# Side-chain changes in a nanobody against a cyclin N-terminal domain-containing protein

The target was a cyclin N-terminal domain-containing protein from Symbiodiniaceae: MSNYAFFVKYTYSNECALLAYNFHELVSKLGIFEIFAYRHDHRLISVTLAYILYRYQVHHCDMALDLALTLVYLEDLSCHVEAKPELRERCRDAFNLICYMAFLAHAFNSDRPIRLADWFKEIGWRSFKNCHQLNAYVFFLFSQVRGFKLRVNESQVKRYIQKLCSVPSQAAQTAS

The starting binder was a nanobody, numbered sequentially along its chain: EVQLVESGGGLVQAGGSLRLSCVASGITLKGRIMAWYRQPPGNERDWVATITPSITVYADSVKGRFTVSRDNAKNTLYLQMNSLEPEDTATYYCWDLRSDIWGQGTLVTVSS

In silico complex, binder last:
């Protein structure tokens, strides 16, 4: 099964499939999966994230913008991780890193964000004992990884929007 | 049936302006991720601009000269093109990401 066909099969719509596929490809290009581990199929991270953002963002949320901000945050992290070995120790799981960076991006972008309790209910209970423990992890990402800076350069966001919303390559669209 | 129909193309002198329209039927444009692409004669289709619910982004070659907007009441996406250059000569297409539907295109020719 081609990568794009995988996303078509496991997401709710063509929009989710395209955004999740492009997000996965872009995260992979950042080298995130060479630095941080996940014991399951890496593509499931983007599928799960698209599910949460789609399920809770029906009316006035912008999934493409949330994912673009997440990519900017992950890019910034990938540029500094060699200088911060503590990040590898505290952020071993690529799933948790990517999803909760997306939580921060979404919380910054939205007037009425998806609550952390909903993120815990959907995915957090597998890695965290309770919502309080999850909140501590999210605060660590905010304080140590982002340094309390969620706002990013507009041109970085615009580049990721273009790439996220682009038509997949011809090879990826021809499922096998 | 989802359909996108572009219009407003034509012949214009360099430095001139044109406004393209993309009228949608079978879908509601509000809140959709949509894009403008263009295909110069004999070349591949190039990305021009994308509009999301919150933001619009442009290719470097058109930034500052082109503006995307939408009129939800008319279910229409617009591309305002100013300071046109001969290199802007192309067939312009609108695209709806969710349906993966393209319009038939509208030709813009910029003479020097």
């Amino acid at each position: 099964m081609s990568n794009y066909a995988f996303f078509v099969k496991y997401t709710y719509s063509n929009e989710c499939a395209l955004l999740a596929y492009n997000f996965h490809e872009l995260v992979s290009k950042l080298g995130i999966f060479e630095i941080f581990a996940y014991r399951h199929d890496h593509r499931l991270i983007s599928v799960t994230l698209a599910y949460i953002l789609y399920r809770y963002q029906v009316h006035h949320c912008d999934m493409a913008l949330d994912l673009a901000l997440t990519l900017v945050y992950l890019e910034d992290l990938s540029c500094h991780v060699e200088a911060k070995p503590e990040l590898r120790e505290r952020c071993r799981d690529a799933f948790n890193l990517i999803c909760y960076m997306a939580f921060l991006a979404h919380a910054f972008n939205s007037d009425r964000p998806i609550r952390l309790a909903d993120w815990f209910k959907e995915i957090g209970w597998r890695s965290f004992k309770n919502c309080h423990q999850l909140n501590a992890y999210v605060f660590f990402l905010f304080s140590q990884v982002r340094g309390f800076k969620l706002r990013v350069n507009e041109s970085q966001v615009k580049r990721y929007i273009q790439k996220l919303c682009s038509v997949p390559s011809q090879a990826a669209q021809t499922a096998s | 049936e989802v359909q996108l129909v572009e219009s407003g193309g034509g012949l214009v002198q360099a430095g001139g302006s044109l406004r393209l329209s993309c009228v949608a039927s079978g879908i509601t444009l509000k809140g959709r991720i949509m894009a403008w692409y263009r295909q110069p004669p004999g070349n591949e289709r190039d990305w021009v601009a994308t509009i999301t619910p919150s933001i619009t982004v442009y290719a470097d070659s058109v930034k500052g000269r082109f503006t995307v907007s939408r009129d939800n009441a008319k279910n229409t996406l617009y591309l305002q093109m100013n300071s046109l250059e001969p290199e802007d000569t192309a067939t312009y297409y609108c695209w709806d990401l969710r349906s993966d539907i393209w319009g038939q295109g509208t030709l813009v020719t910029v003479s020097s």

All structures and outcomes described here were computed, and none rests on a binding measurement.

## Candidate 1: L97→N

The model indicated that L97→N greatly weakened the interface relative to the starting design. In the binder's CDR3 loop, L97 had rested against target E15, L18 and C165, with a backbone hydrogen bond to N14. With asparagine there, the binder could not be placed reliably. Asparagine is close to leucine in size but polar, which suggested that the patch around target L18 and C165 needed a nonpolar partner. The starting design remained the running best.

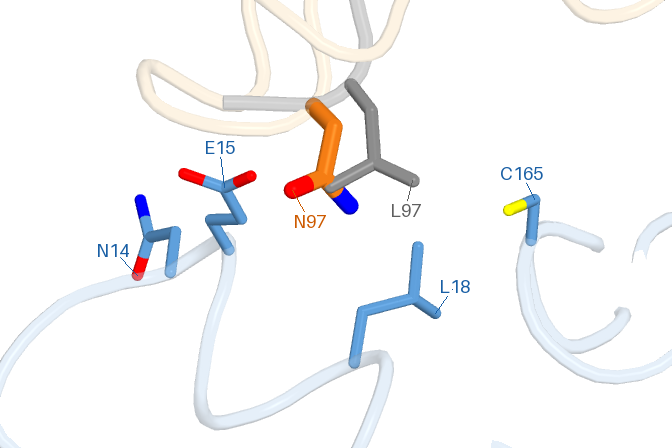
L97→N beside target N14, E15, L18 and C165, with the old side chain in gray, the new one in orange and target residues in blue. The close-ups each come from a single predicted structure, whose polar contacts are dashed; only those that persist from model to model count as bonds in the text.

## Candidate 2: R98→Y

Given R98→Y, the model expected sharply diminished binding. This CDR3 arginine had lain against target E15 and formed a backbone hydrogen bond to N14, whereas the tyrosine variant gave no dependable complex. Losing a flexible, positive side chain beside the acidic E15 was a plausible cause, and arginine was retained.

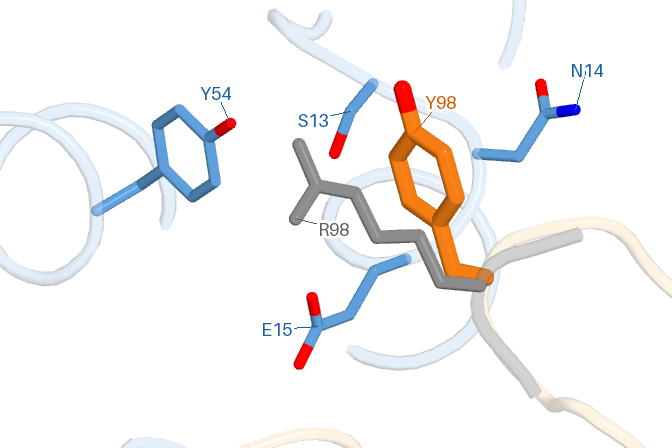
R98→Y with target S13, N14, E15 and Y54.

## Candidate 3: I55→R

Carrying I55→R, the binder was severely impaired in predicted binding compared with the running best. I55, in CDR2, had contacted target K158 and I161, and its replacement left the binding mode uncertain. Arginine probably suited neither partner, since it would bring positive charge near a lysine while removing a compact hydrophobic neighbour from I161. The change was discarded.

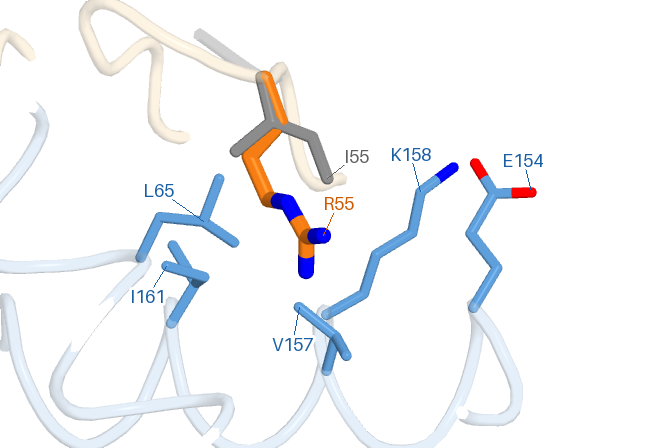
I55→R laid onto the earlier design's pose, with target L65, E154, V157, K158 and I161.

## Candidate 4: L97→R

According to the model, L97→R made the interface far weaker. No trustworthy arrangement replaced the one in which leucine met target E15, L18 and C165. Although arginine could in principle pair with E15, the cost of placing a long, charged group beside L18 and C165 apparently dominated. Leucine stayed.

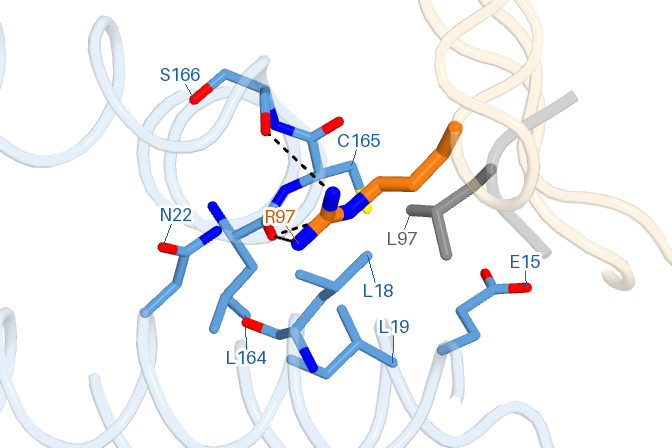
L97→R among target residues including E15, L18, L19 and C165.

## Candidate 5: T52→N

With T52→N, binding was expected to be much diminished. T52 in CDR2 had served two roles, hydrogen bonding to target D62 and lying against I161. The variant had no reliable bound structure. Asparagine can also form hydrogen bonds, but its longer reach and lack of a methyl group may have fitted poorly between these acidic and hydrophobic partners. The starting design was still the running best.

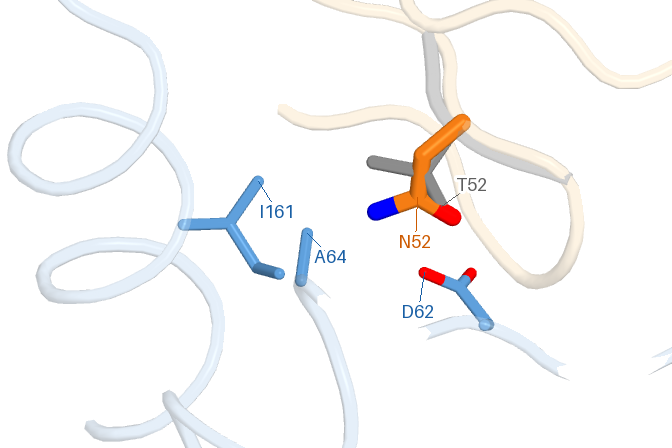
T52→N superimposed on the earlier design's pose, with target D62, A64 and I161.

## Candidate 6: G31→R

Bearing G31→R, the binder was improved in predicted binding over the running best. Glycine at this CDR1 position had made no consistent contact with the target. Arginine reached target H60, lay against it and hydrogen bonded to the backbone of H60 and C61, while binder T50 gained a contact with target I161.

Backbone carbonyls are good acceptors for a guanidinium group, so the gain probably came from anchoring a previously idle position to this target loop. The candidate became the running best.

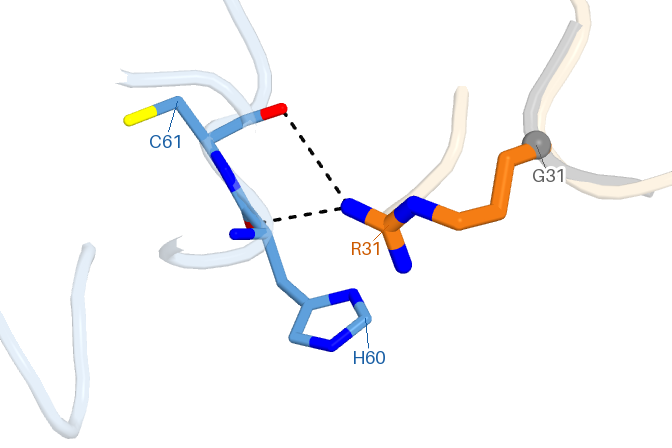
G31→R with target H60 and C61.

## Candidate 7: R31→H

In the model, R31→H weakened the interface. Histidine kept none of arginine's interactions with target H60 and C61, presumably because it was too short to reach them. Binder T50 also lost its contact with target I161, and a backbone hydrogen bond gained between binder L97 and target N14 did not compensate. R31 was carried forward.

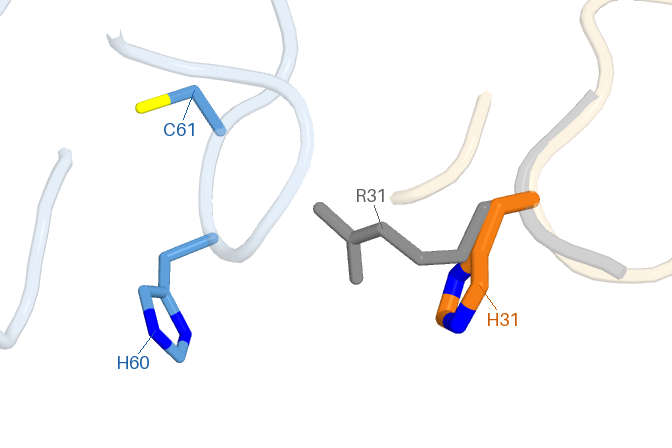
R31→H with target H60 and C61.

## Candidate 8: I33→M

Given I33→M, the model anticipated diminished binding. Isoleucine in CDR1 had contacted target C165, and the longer methionine also reached E15, L19 and A64. Elsewhere, binder L97 gained the backbone hydrogen bond to target N14, but binder T50 and T52 parted from target I161, and binder W95 from target C165.

The extra reach thus seemed to come at the expense of the surrounding packing: a side chain could touch more of the target while the whole interface fared worse. Isoleucine was kept.

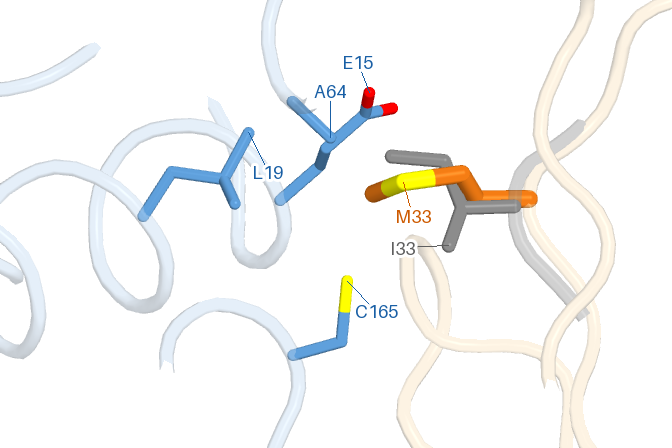
I33→M with target E15, L19, A64 and C165.

## Candidate 9: L97→H

Carrying L97→H, the binder fell far below the running best in predicted binding. Leucine had covered target E15, L18 and C165, but with histidine the model could not settle on a credible complex. The polar imidazole ring probably shared the drawback of asparagine and arginine against this largely hydrophobic patch, and the change was dropped.

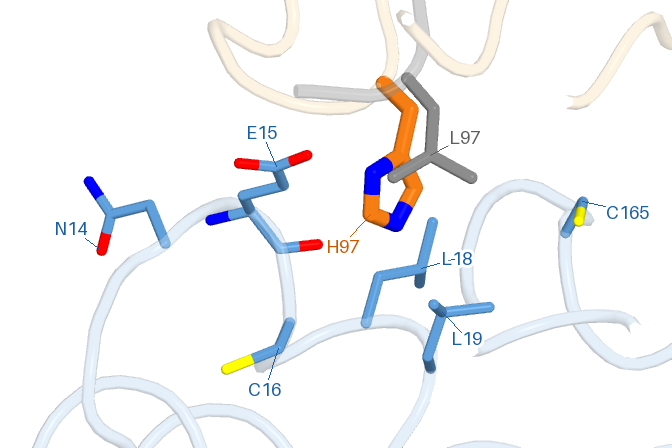
L97→H among target residues including E15, L18, L19 and C165.

## Candidate 10: T52→S

The model reported that T52→S weakened the interface. Serine preserved the hydrogen bond to target D62 but lost the contact with I161, as did binder T50. Because serine is threonine without its methyl group, the comparison suggested that this small nonpolar group mattered and that the hydroxyl alone was not enough. Threonine remained.

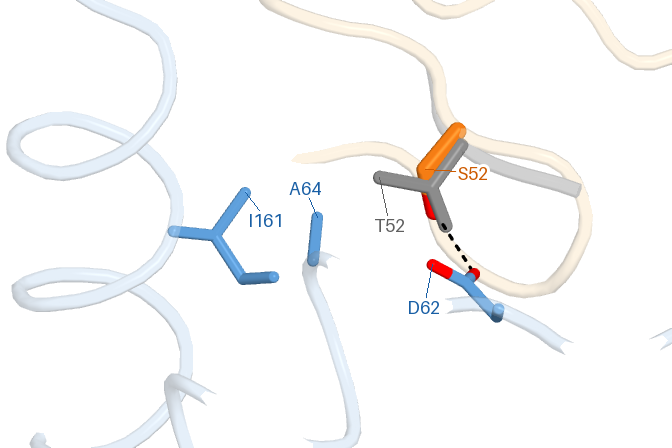
T52→S with target D62, A64 and I161.

## Candidate 11: P53→S

For P53→S, the expectation was greatly diminished binding. Proline in CDR2 had sat against target D62, whereas serine only grazed C61 and D62. So modest a difference in contacts did not explain the size of the loss. A poorly accommodated hydroxyl or a shift in the loop's preferred shape may have contributed. The running best was unchanged.

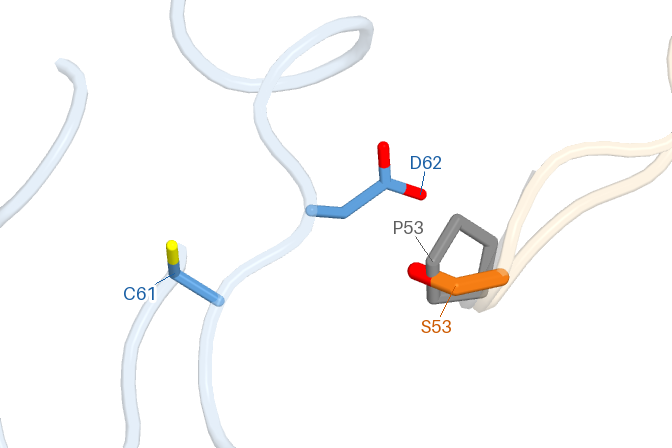
P53→S with target C61 and D62.

## Candidate 12: T52→N

With T52→N, now made in the presence of R31, the binder was again severely impaired in predicted binding. Threonine's hydrogen bond to target D62 and its contact with I161 gave way to an unresolved binding mode. The added anchor in CDR1 apparently could not offset a poor fit in CDR2, and the change was not kept.

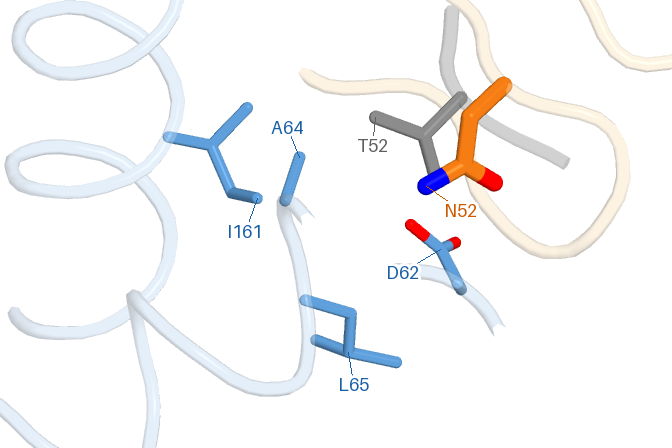
T52→N laid onto the earlier design's pose, with target D62, A64, L65 and I161.

## Candidate 13: L97→F

The model indicated that L97→F weakened the interface. Phenylalanine retained leucine's contacts with target E15, L18 and C165 and added L19 and S166. Binder W47, I55 and D100 also gained contacts with target K158, L65 and V167, respectively.

These additions did not account for the decline. Hydrophobicity probably allowed phenylalanine to preserve a defined complex where the polar replacements had not, while its large, flat ring may have fitted less comfortably than leucine. L97 was retained.

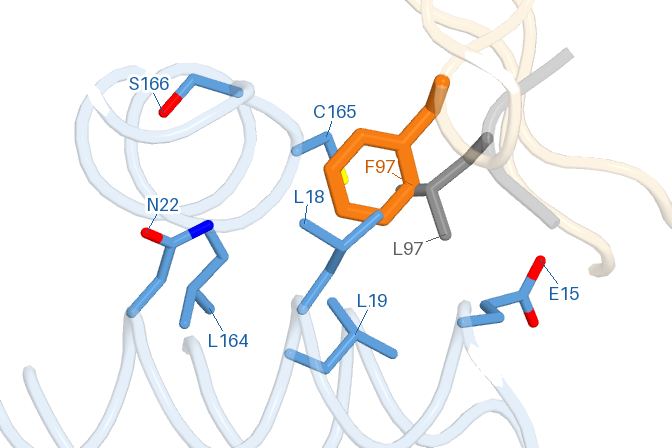
L97→F among target residues including E15, L18, L19, C165 and S166.

## Candidate 14: D100→N

Given D100→N, the model expected improved binding. Both aspartate and asparagine at this CDR3 position merely brushed target V167, so the contacts offered no explanation. The change removed a negative charge with little alteration in size, which may have been favorable beside a hydrophobic residue or may have influenced the loop itself. This candidate, with R31 and N100, became the running best.

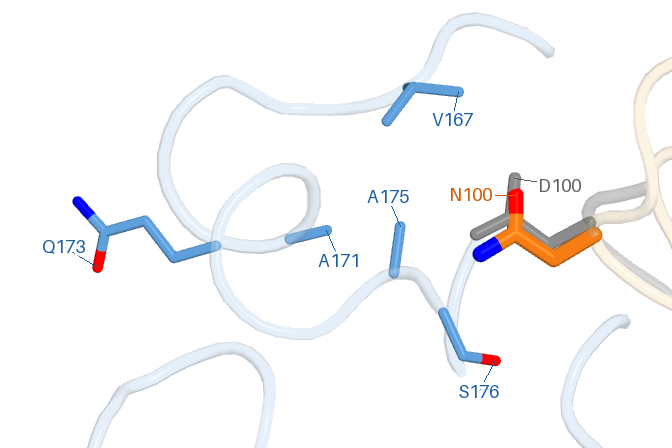
D100→N with target V167, A171, Q173, A175 and S176.

## Candidate 15: P53→A

Carrying P53→A, the binder surpassed the running best in predicted binding. Alanine rested against target D62 as proline had, so no new contact explained the gain. The proline ring was evidently dispensable, which made the hydroxyl the likelier source of serine's poor showing. A small nonpolar side chain may have maintained the contact while letting CDR2 settle more easily. The change was kept.

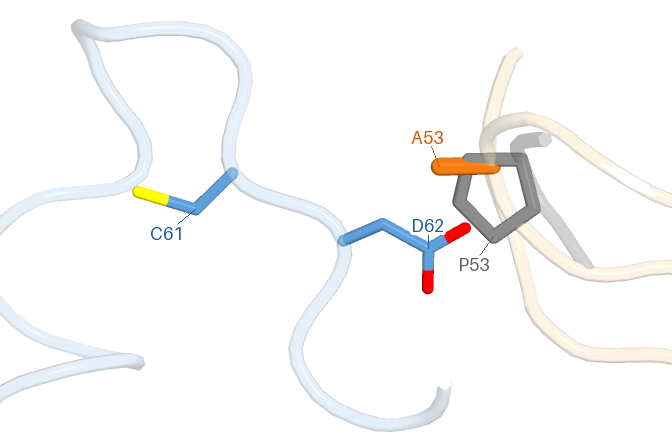
P53→A with target C61 and D62.

## G31→R + P53→A + D100→N

The best design overall combined G31→R + P53→A + D100→N: EVQLVESGGGLVQAGGSLRLSCVASGITLKRRIMAWYRQPPGNERDWVATITASITVYADSVKGRFTVSRDNAKNTLYLQMNSLEPEDTATYYCWDLRSNIWGQGTLVTVSS

It was predicted to bind far better than the starting design, and its interface was modelled with confidence.

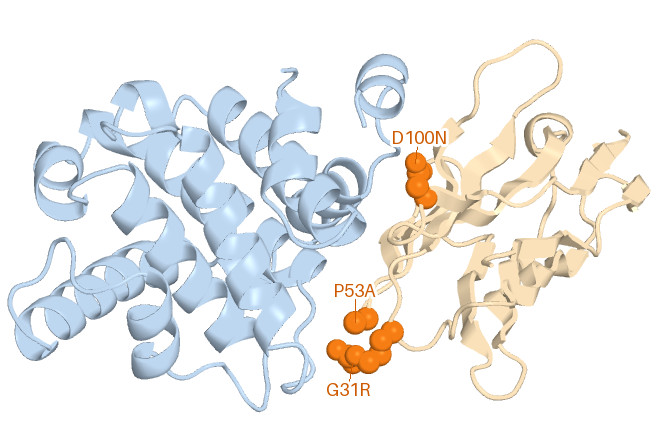
The whole final complex, with the target in pale blue, the binder in pale orange and the side chains that differ from the start as orange spheres.

## What the predictions favored

The predictions favored close, mostly nonpolar coverage of target L18, I161, C165 and V167. In the final design, binder T50, T52, I55 and V57 gathered around target I161, while binder I33, T50, W95 and L97 met target C165, with W95 and L97 also covering L18. The binder's framework took part as well, with Y37 and W102 against target V167 and W47 against Q162, although those positions were never varied. Among the residues tried, leucine was preferred at binder position 97 and isoleucine at 33 and 55.

Polar interactions complemented this packing. The target loop from H60 to D62 was best served by a long hydrogen-bond donor at binder position 31, where arginine finally engaged the backbone of C61, and by threonine at 52, which joined binder S54 in hydrogen bonding to D62. Small, nonpolar alanine was favored at 53 and neutral asparagine at 100. Binder R98 formed a salt bridge with target E15 in the final complex, consistent with a preference for positive charge there.

The predictions argued against polar or charged residues at binder position 97, arginine at 55, asparagine at 52, serine at 53 and tyrosine at 98. Less severe penalties followed shortening R31 to histidine or T52 to serine, and extending I33 to methionine or L97 to phenylalanine, even though those last changes touched more of the target.